# Substitutions in a minibinder against a Nocardiaceae cupin domain-containing protein

Target, a cupin domain-containing protein from Nocardiaceae: MTSREKMLVARRVVVGTDNEGRSAVIVDDTATPATVRPNGAALHELWRQRNFPATAGDDGYSHSEMDVVAPGNGTVVRTYTLPPESAVDGGSSAQGLHTSDSLFVITVVSGRIRVDLEVGGADLEMGESIVLPGSMHDMRNVSDAPATLVYTAFHLQQ

Starting binder: GSISAEVLVDLAREVLEELGLDPDDFEVKVREIKEDDIGAAGRELAVAVKDRDTNSWFQIIVDGMSEEEIREALRENLEALIEEKRRRR

This is the structural model for those sequences.
């Protein structure tokens, strides 16, 4: 991972208000929590909103609960880092096509991602985005280097 | 078989000691997770470790992993968590 790629994944800044009601940095850390899957893929949660819309003063940056949950009636913003399939026994696409009750807005922030669909797919480079509104998909890293995306997930009412 | 929660807690505390850390400075927790927003069905088991000083934490989903694989994943993630703490000083 390059220093720039590491910085894009590693640092989170959250702004709130100080004791005098002024805008100020209240969190400057590496994105936590981290959830690591057996194949080495990792999730870092940047923000969790339990209800939609957000309420001013929400503490969605707090991670004391040590869990990973679906967005429910709110939203979550996470990074997702995938190792290359060449570094994973059986390949990263072992999950197969799947969906959930979520609207995903996804941007690649480093590396390259293949998204397989029921018909065709998309290859995304750094800076490119895909929207998945409850769609069957499978995220793969077919390159030879780690890849990272940022996604926002919203509850999708069926 | 499956690895028990007691064994997972013991593994995490052992790795903390191997790294020269006091396990009592960390919270170790094992729980079942349902995670359906990125492609897993059913129940998954995770071991979570939190640094009580910083509230930084990670968890490892352990389904299908050997004890050796879990130990290595714990070490790698603890090393990253410690390095981040040092960087922020």
């Amino acid at each position: 991972m390059t220093s720039r790629e590491k910085m894009l994944v590693a640092r989170r800044v959250v702004v709130g208000t100080d004791n005098e009601g002024r805008s100020a940095v209240i969190v400057d850390d590496t994105a936590t929590p981290a959830t690591v899957r057996p194949n080495g893929a990792a999730l870092h949660e940047l923000w969790r909103q339990r209800n939609f819309p957000a309420t001013a003063g929400d503490d969605g940056y707090s991670h004391s609960e040590m869990d990973v949950v679906a967005p429910g009636n709110g939203t979550v913003v996470r990074t997702y880092t995938l190792p290359p399939e060449s570094a994973v026994d059986g390949g990263s696409s072992a999950q197969g096509l799947h969906t959930s009750d979520s609207l995903f807005v996804i941007t690649v922030v480093s590396g390259r991602i293949r998204v397989d669909l029921e018909v065709g797919g998309a290859d995304l480079e750094m800076g490119e985005s895909i929207v998945l509104p409850g769609s069957m998909h499978d995220m793969r890293n077919v390159s030879d280097a780690p890849a990272t995306l940022v996604y926002t997930a919203f509850h999708l009412q069926q | 078989g499956s690895i028990s929660a007691e064994v997972l807690v013991d593994l995490a505390r052992e790795v903390l000691e191997e790294l020269g850390l006091d396990p009592d400075d960390f919270e170790v927790k094992v729980r079942e997770i349902k995670e359906d927003d990125i492609g897993a069905a059913g129940r998954e088991l995770a071991v979570a470790v939190k640094d009580r000083d910083t509230n930084s934490w990670f968890q490892i989903i352990v389904d299908g992993m050997s004890e050796e694989e879990i130990r290595e994943a714990l070490r790698e993630n603890l090393e990253a968590l410690i390095e981040e703490k040092r960087r922020r000083r």

All structures and binding effects were predicted computationally rather than measured.

## 1. Q59S, E84N and R88Q

Binder Q59 hydrogen-bonded to target T35, E84 to target T30, and R88 formed a salt bridge with target D29. When introduced together, the substitutions were predicted to impair binding, so the starting design remained the template. Backbone pairing at position 59 survived, but the salt bridge and the bonds to both threonine side chains disappeared. Any of these losses may have contributed.

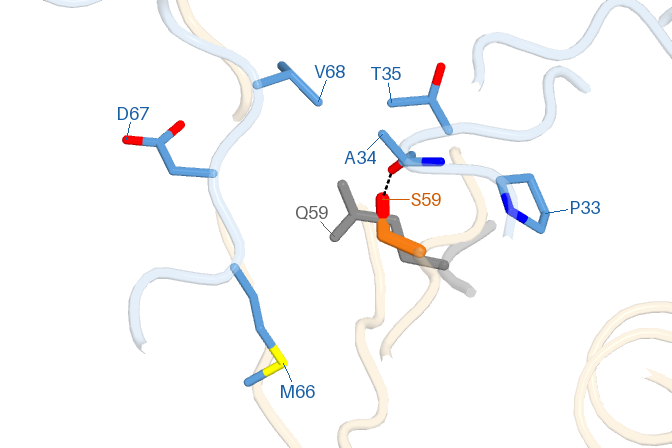
Q59S near target P33, A34 and T35, with the old side chain gray, the new orange and target residues blue. Each close-up shows one of several predicted models, with close polar atoms joined by dashes; the description keeps to bonds found in a majority of the models.

## 2. W57R

W57, in the binder's third strand, lay against target P33, H63, M66 and D67. With W57R, the binder appeared in the model to bind far less tightly. Arginine lost the P33 and D67 contacts and backbone pairing with target A34, suggesting that the broad indole ring helped seat the strand.

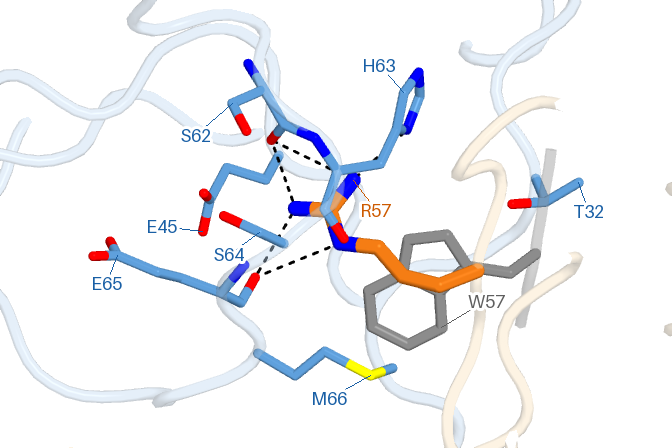
W57R near target T32, H63 and M66.

## 3. I38P

Binder loop residue I38 touched target L43 and Y151. For I38P, predicted binding was essentially unaffected, and the template was retained. Proline nestled among target Y80, F104, I106, M139 and Y151, a hydrophobic pocket that apparently accepted either residue.

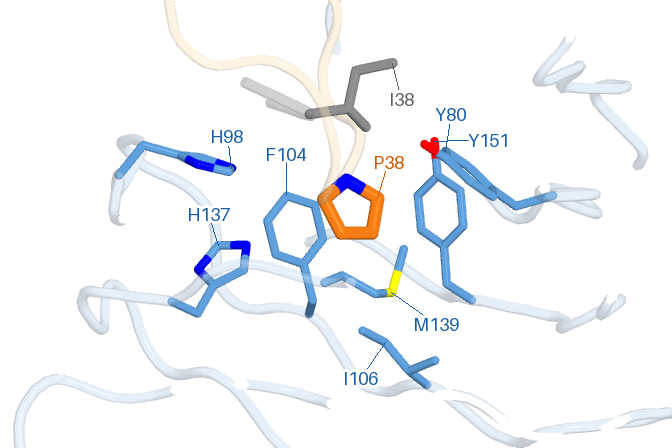
I38P among target Y80, F104 and Y151.

## 4. E84R

E84, on the binder's second helix, hydrogen-bonded to the side chain and backbone of target T30. Introducing E84R impaired predicted binding. Arginine rested against target V9 and T30 without those bonds, probably because it cannot replace a carboxylate as an acceptor.

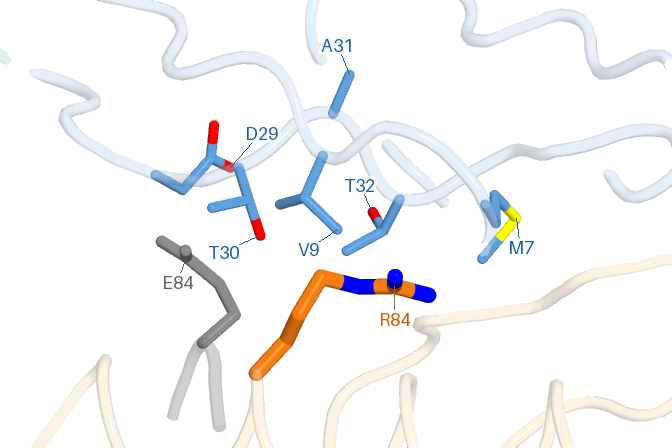
E84R near target V9, D29 and T30.

## 5. I33V, D36E and F58W

Binder I33 grazed target V68, D36 grazed target A70 and S100, and F58 contacted target A34. With these substitutions, the binder was predicted to bind far less tightly. No reliable pose emerged, leaving the cause unresolved.

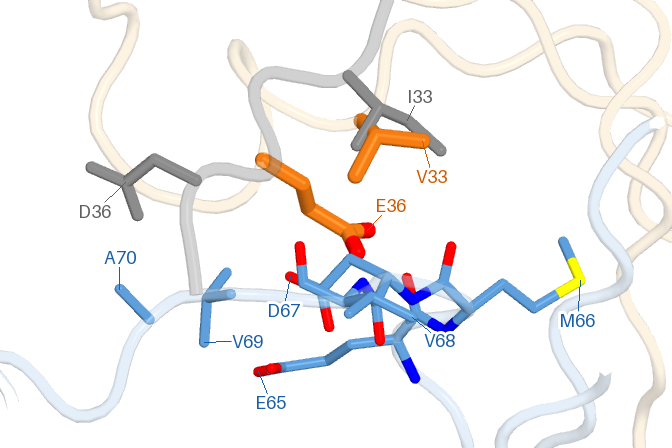
D36E and I33V overlaid on the earlier pose, near target V68 and A70.

## 6. K50F, N77R and A80I

Binder K50 lay against target M66; on the second helix, N77 brushed target V36 and A80 had no stable contact. Predicted binding improved, and this variant became the template. F50 met target S64, I80 met target L8 and A31, and R77 lightly touched target L8 and A34. Added nonpolar contact plausibly helped, although no substitution was tested alone.

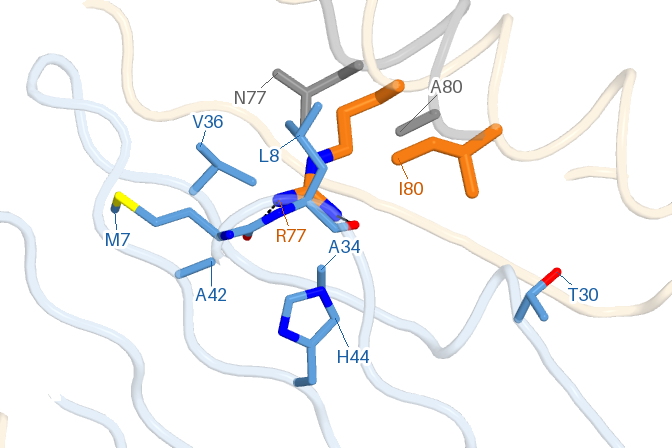
N77R and A80I near target L8, A34 and V36.

## 7. G39W, V49I and F58T

The backbone of binder G39 hydrogen-bonded to target H98, while V49 grazed target M66 and F58 touched target A34. Introduced together, the substitutions severely impaired predicted binding. The complex could not be modelled confidently. Tryptophan may have crowded the loop, but the other changes could equally have been responsible.

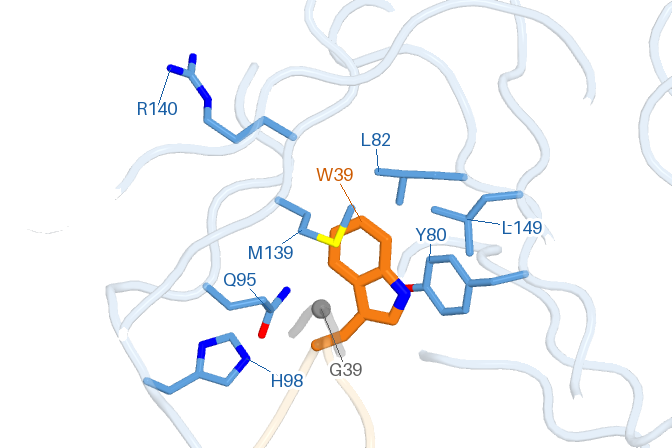
G39W near target Y80, Q95 and H98.

## 8. E84L

Binder E84 still hydrogen-bonded to target T30, though close to the like charge of target D29. With E84L, the modelled binder appeared to bind less tightly. Leucine touched target V9 and T30 without hydrogen bonding, and the salt bridge from binder R88 to target D29 vanished. Together with step 4, this suggested that the T30 bonds outweighed any repulsion.

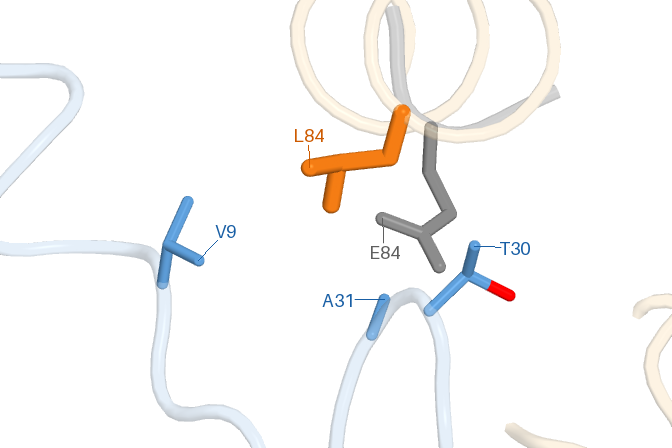
E84L near target V9 and T30, with the old binder overlaid on the new pose.

## 9. A40I

A40, in the binder's second strand, only skimmed target R37 and Q95. Predicted binding was about the same for A40I, which was not carried forward. Isoleucine reached target L43 and V68, but binder I38 lost target M139, perhaps cancelling the gain.

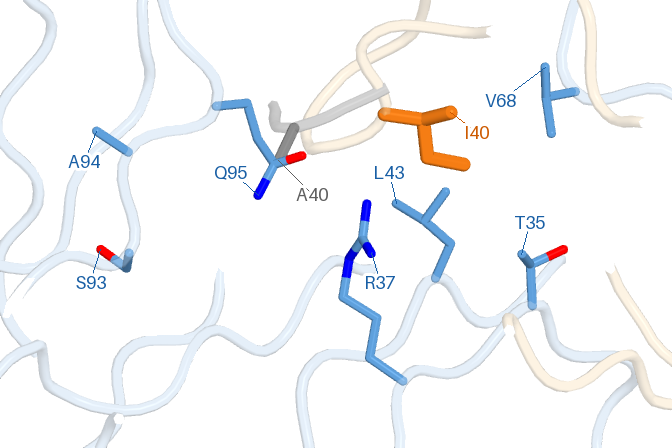
A40I near target R37, L43 and V68.

## 10. E35Q, V49A and S56G

Binder E35 rested on target V69, V49 grazed target M66, and S56 hydrogen-bonded to the backbone of target A31. When introduced, these substitutions greatly impaired predicted binding. No dependable pose was obtained. Alanine and glycine favor strands poorly, so a weakened binder sheet was one possible explanation.

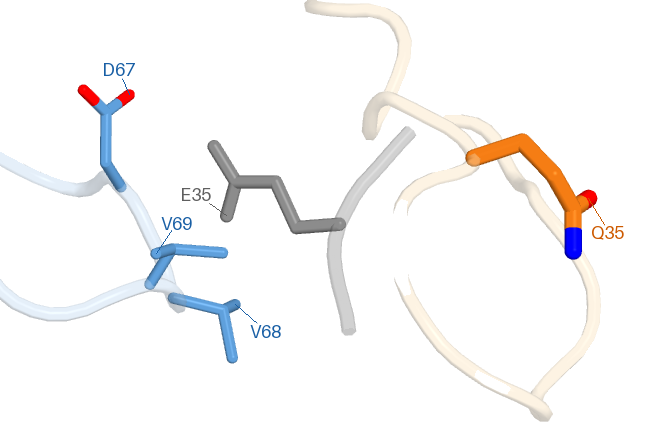
E35Q overlaid on the earlier pose, near target D67, V68 and V69.

## 11. E35V, I60F and I61Y

Binder E35 touched target V69 and I60 touched target V36; I61 paired with the V36 backbone and contacted target T35, R37 and P38. With all three replaced, the binder was expected to bind far less tightly. Its placement was uncertain, although the bulky aromatic rings may have disrupted strand pairing.

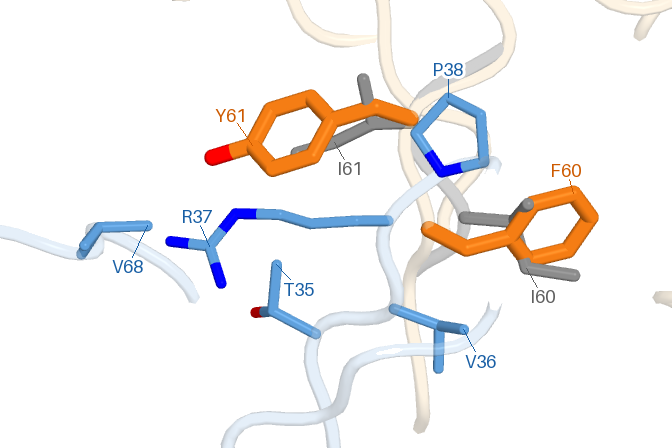
I61Y and I60F overlaid on the earlier pose, near target T35, V36 and P38.

## 12. E35L

E35, in the binder's first strand, lay against target V69. For E35L, predicted binding suffered greatly. Leucine shifted to target V68, while binder E76 lost its salt bridge with target R4 and I80 lost target L8. The local contacts did not explain so large an effect.

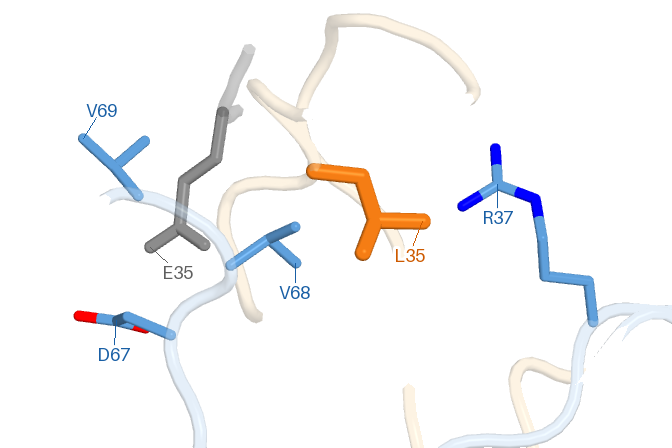
E35L near target V68 and V69.

## 13. E35V, I38P and A40F

Binder E35 touched target V69, I38 by now occupied the hydrophobic pocket, and A40 skimmed target R37 and Q95. Introduced together, the substitutions improved predicted binding, giving a new template. V35 contacted target V68, P38 preserved the pocket contacts, and F40 lay against target R37, A94 and Q95. The ring's added surface may have helped, though its contribution was not isolated here.

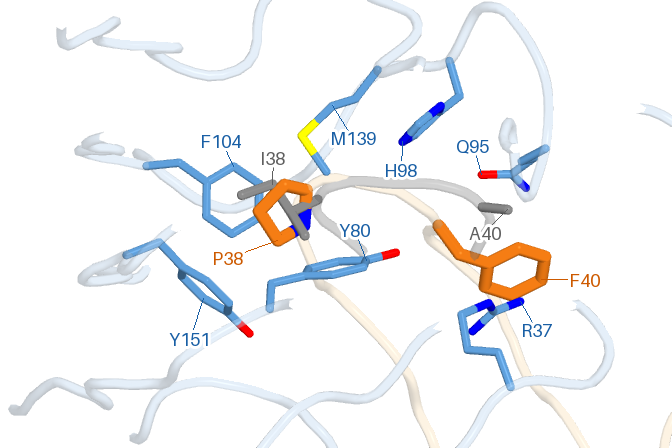
I38P and A40F near target R37, Y80, Q95 and F104.

## 14. A73V

A73, on the binder's second helix, had no persistent target contact. With A73V, the binder was predicted to bind about as tightly, and the template stood. Valine reached target V36, but binder I60 lost that contact and W57 lost backbone pairing with target A34, suggesting an even exchange.

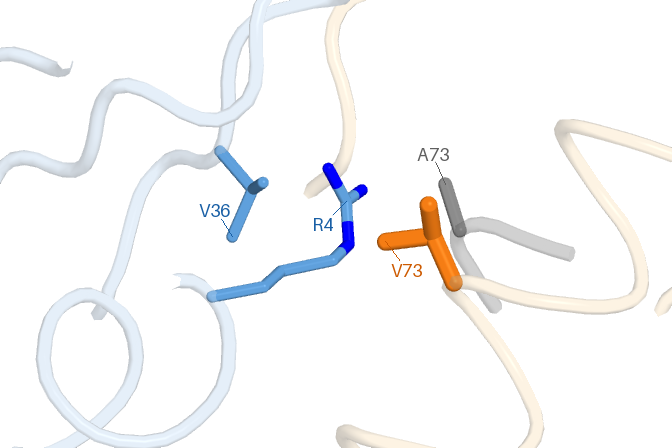
A73V near target R4 and V36.

## 15. R31K

R31, in the binder's first strand, touched target M66 and formed a salt bridge with target D67. For R31K, predicted binding improved, and the variant became the template. Lysine kept both interactions, and binder D36 gained a hydrogen bond to the backbone of target S102. That bond also appeared in step 14 without benefit, so the contacts left the gain largely unexplained.

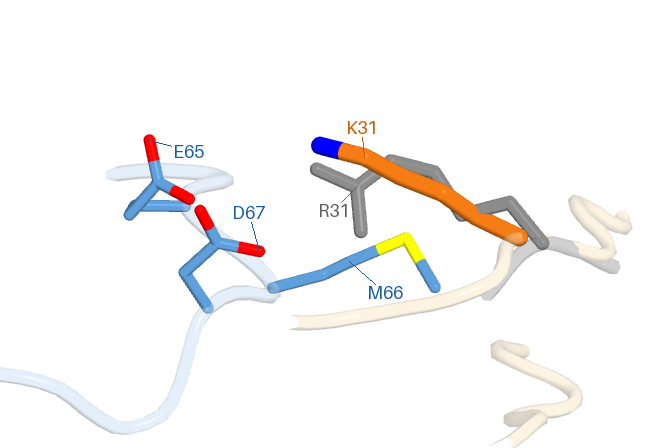
R31K near target M66 and D67.

## 16. F40I

Binder F40 lay against target R37, A94 and Q95. Introducing F40I impaired predicted binding. Isoleucine no longer reached A94, and binder E44 lost its salt bridge with target R37. As isoleucine had also failed to outperform alanine, this site seemed to favor a broad ring over hydrophobicity alone.

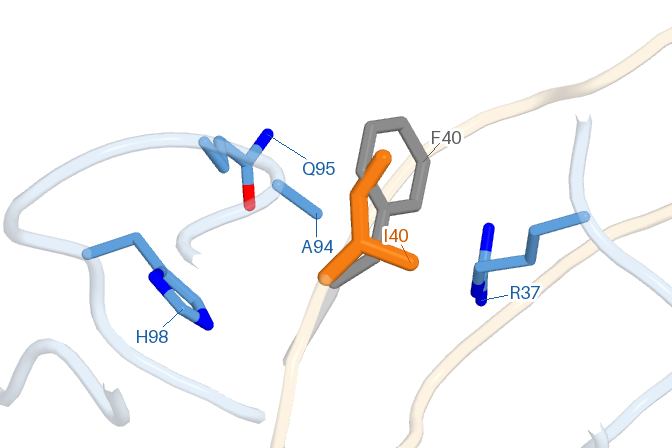
F40I near target R37, A94 and Q95.

## 17. Q59I

Binder Q59 paired with the backbone of target A34 and V36, and also hydrogen-bonded to target T35 and the M66 backbone. With Q59I, the modelled binder appeared to bind far less tightly. Pairing and packing persisted, but the side-chain hydrogen bonds disappeared, as did contacts from binder K29, I33 and K34 to target M66 and D67. Glutamine's amide probably tied these two target segments to the binder.

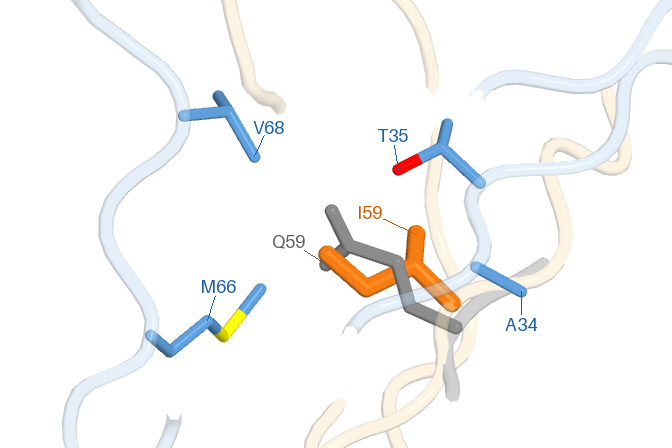
Q59I near target A34, T35 and M66.

## The resulting design and the target's preferences

The best design came from step 15 and carried R31K, E35V, I38P, A40F, K50F, N77R and A80I. It had a confidently modelled interface and was predicted to bind far better than the starting design.

Final binder: GSISAEVLVDLAREVLEELGLDPDDFEVKVKEIKVDDPGFAGRELAVAVFDRDTNSWFQIIVDGMSEEEIREALRERLEILIEEKRRRR

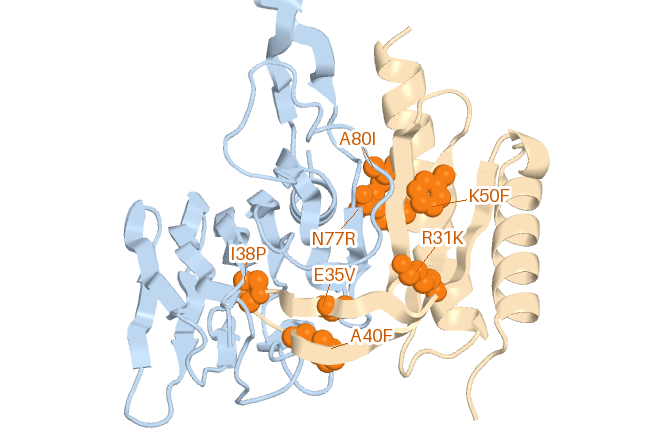
The final complex, with the target pale blue, the binder pale orange and changed side chains as orange spheres.

The predictions favored backbone pairing of binder residues 57–61 with target A34 and V36, supported by tryptophan at 57 and glutamine at 59. Elsewhere on the binder, they favored proline or isoleucine at 38 for the pocket around target F104 and Y151, phenylalanine at 40 against target R37 and Q95, lysine at 31 opposite target D67, and glutamate at 84 to accept hydrogen bonds from target T30. V35, F50, R77 and I80 were supported only in combination.

The predictions disfavored removing the hydrogen-bonding groups at binder positions 59 and 84, replacing W57 with arginine, and placing leucine at 35. Every combination altering F58, or I60 and I61, lost a reliable pose, which argued for caution along that strand. Extra nonpolar contact brought no predicted benefit where existing interactions were lost in exchange.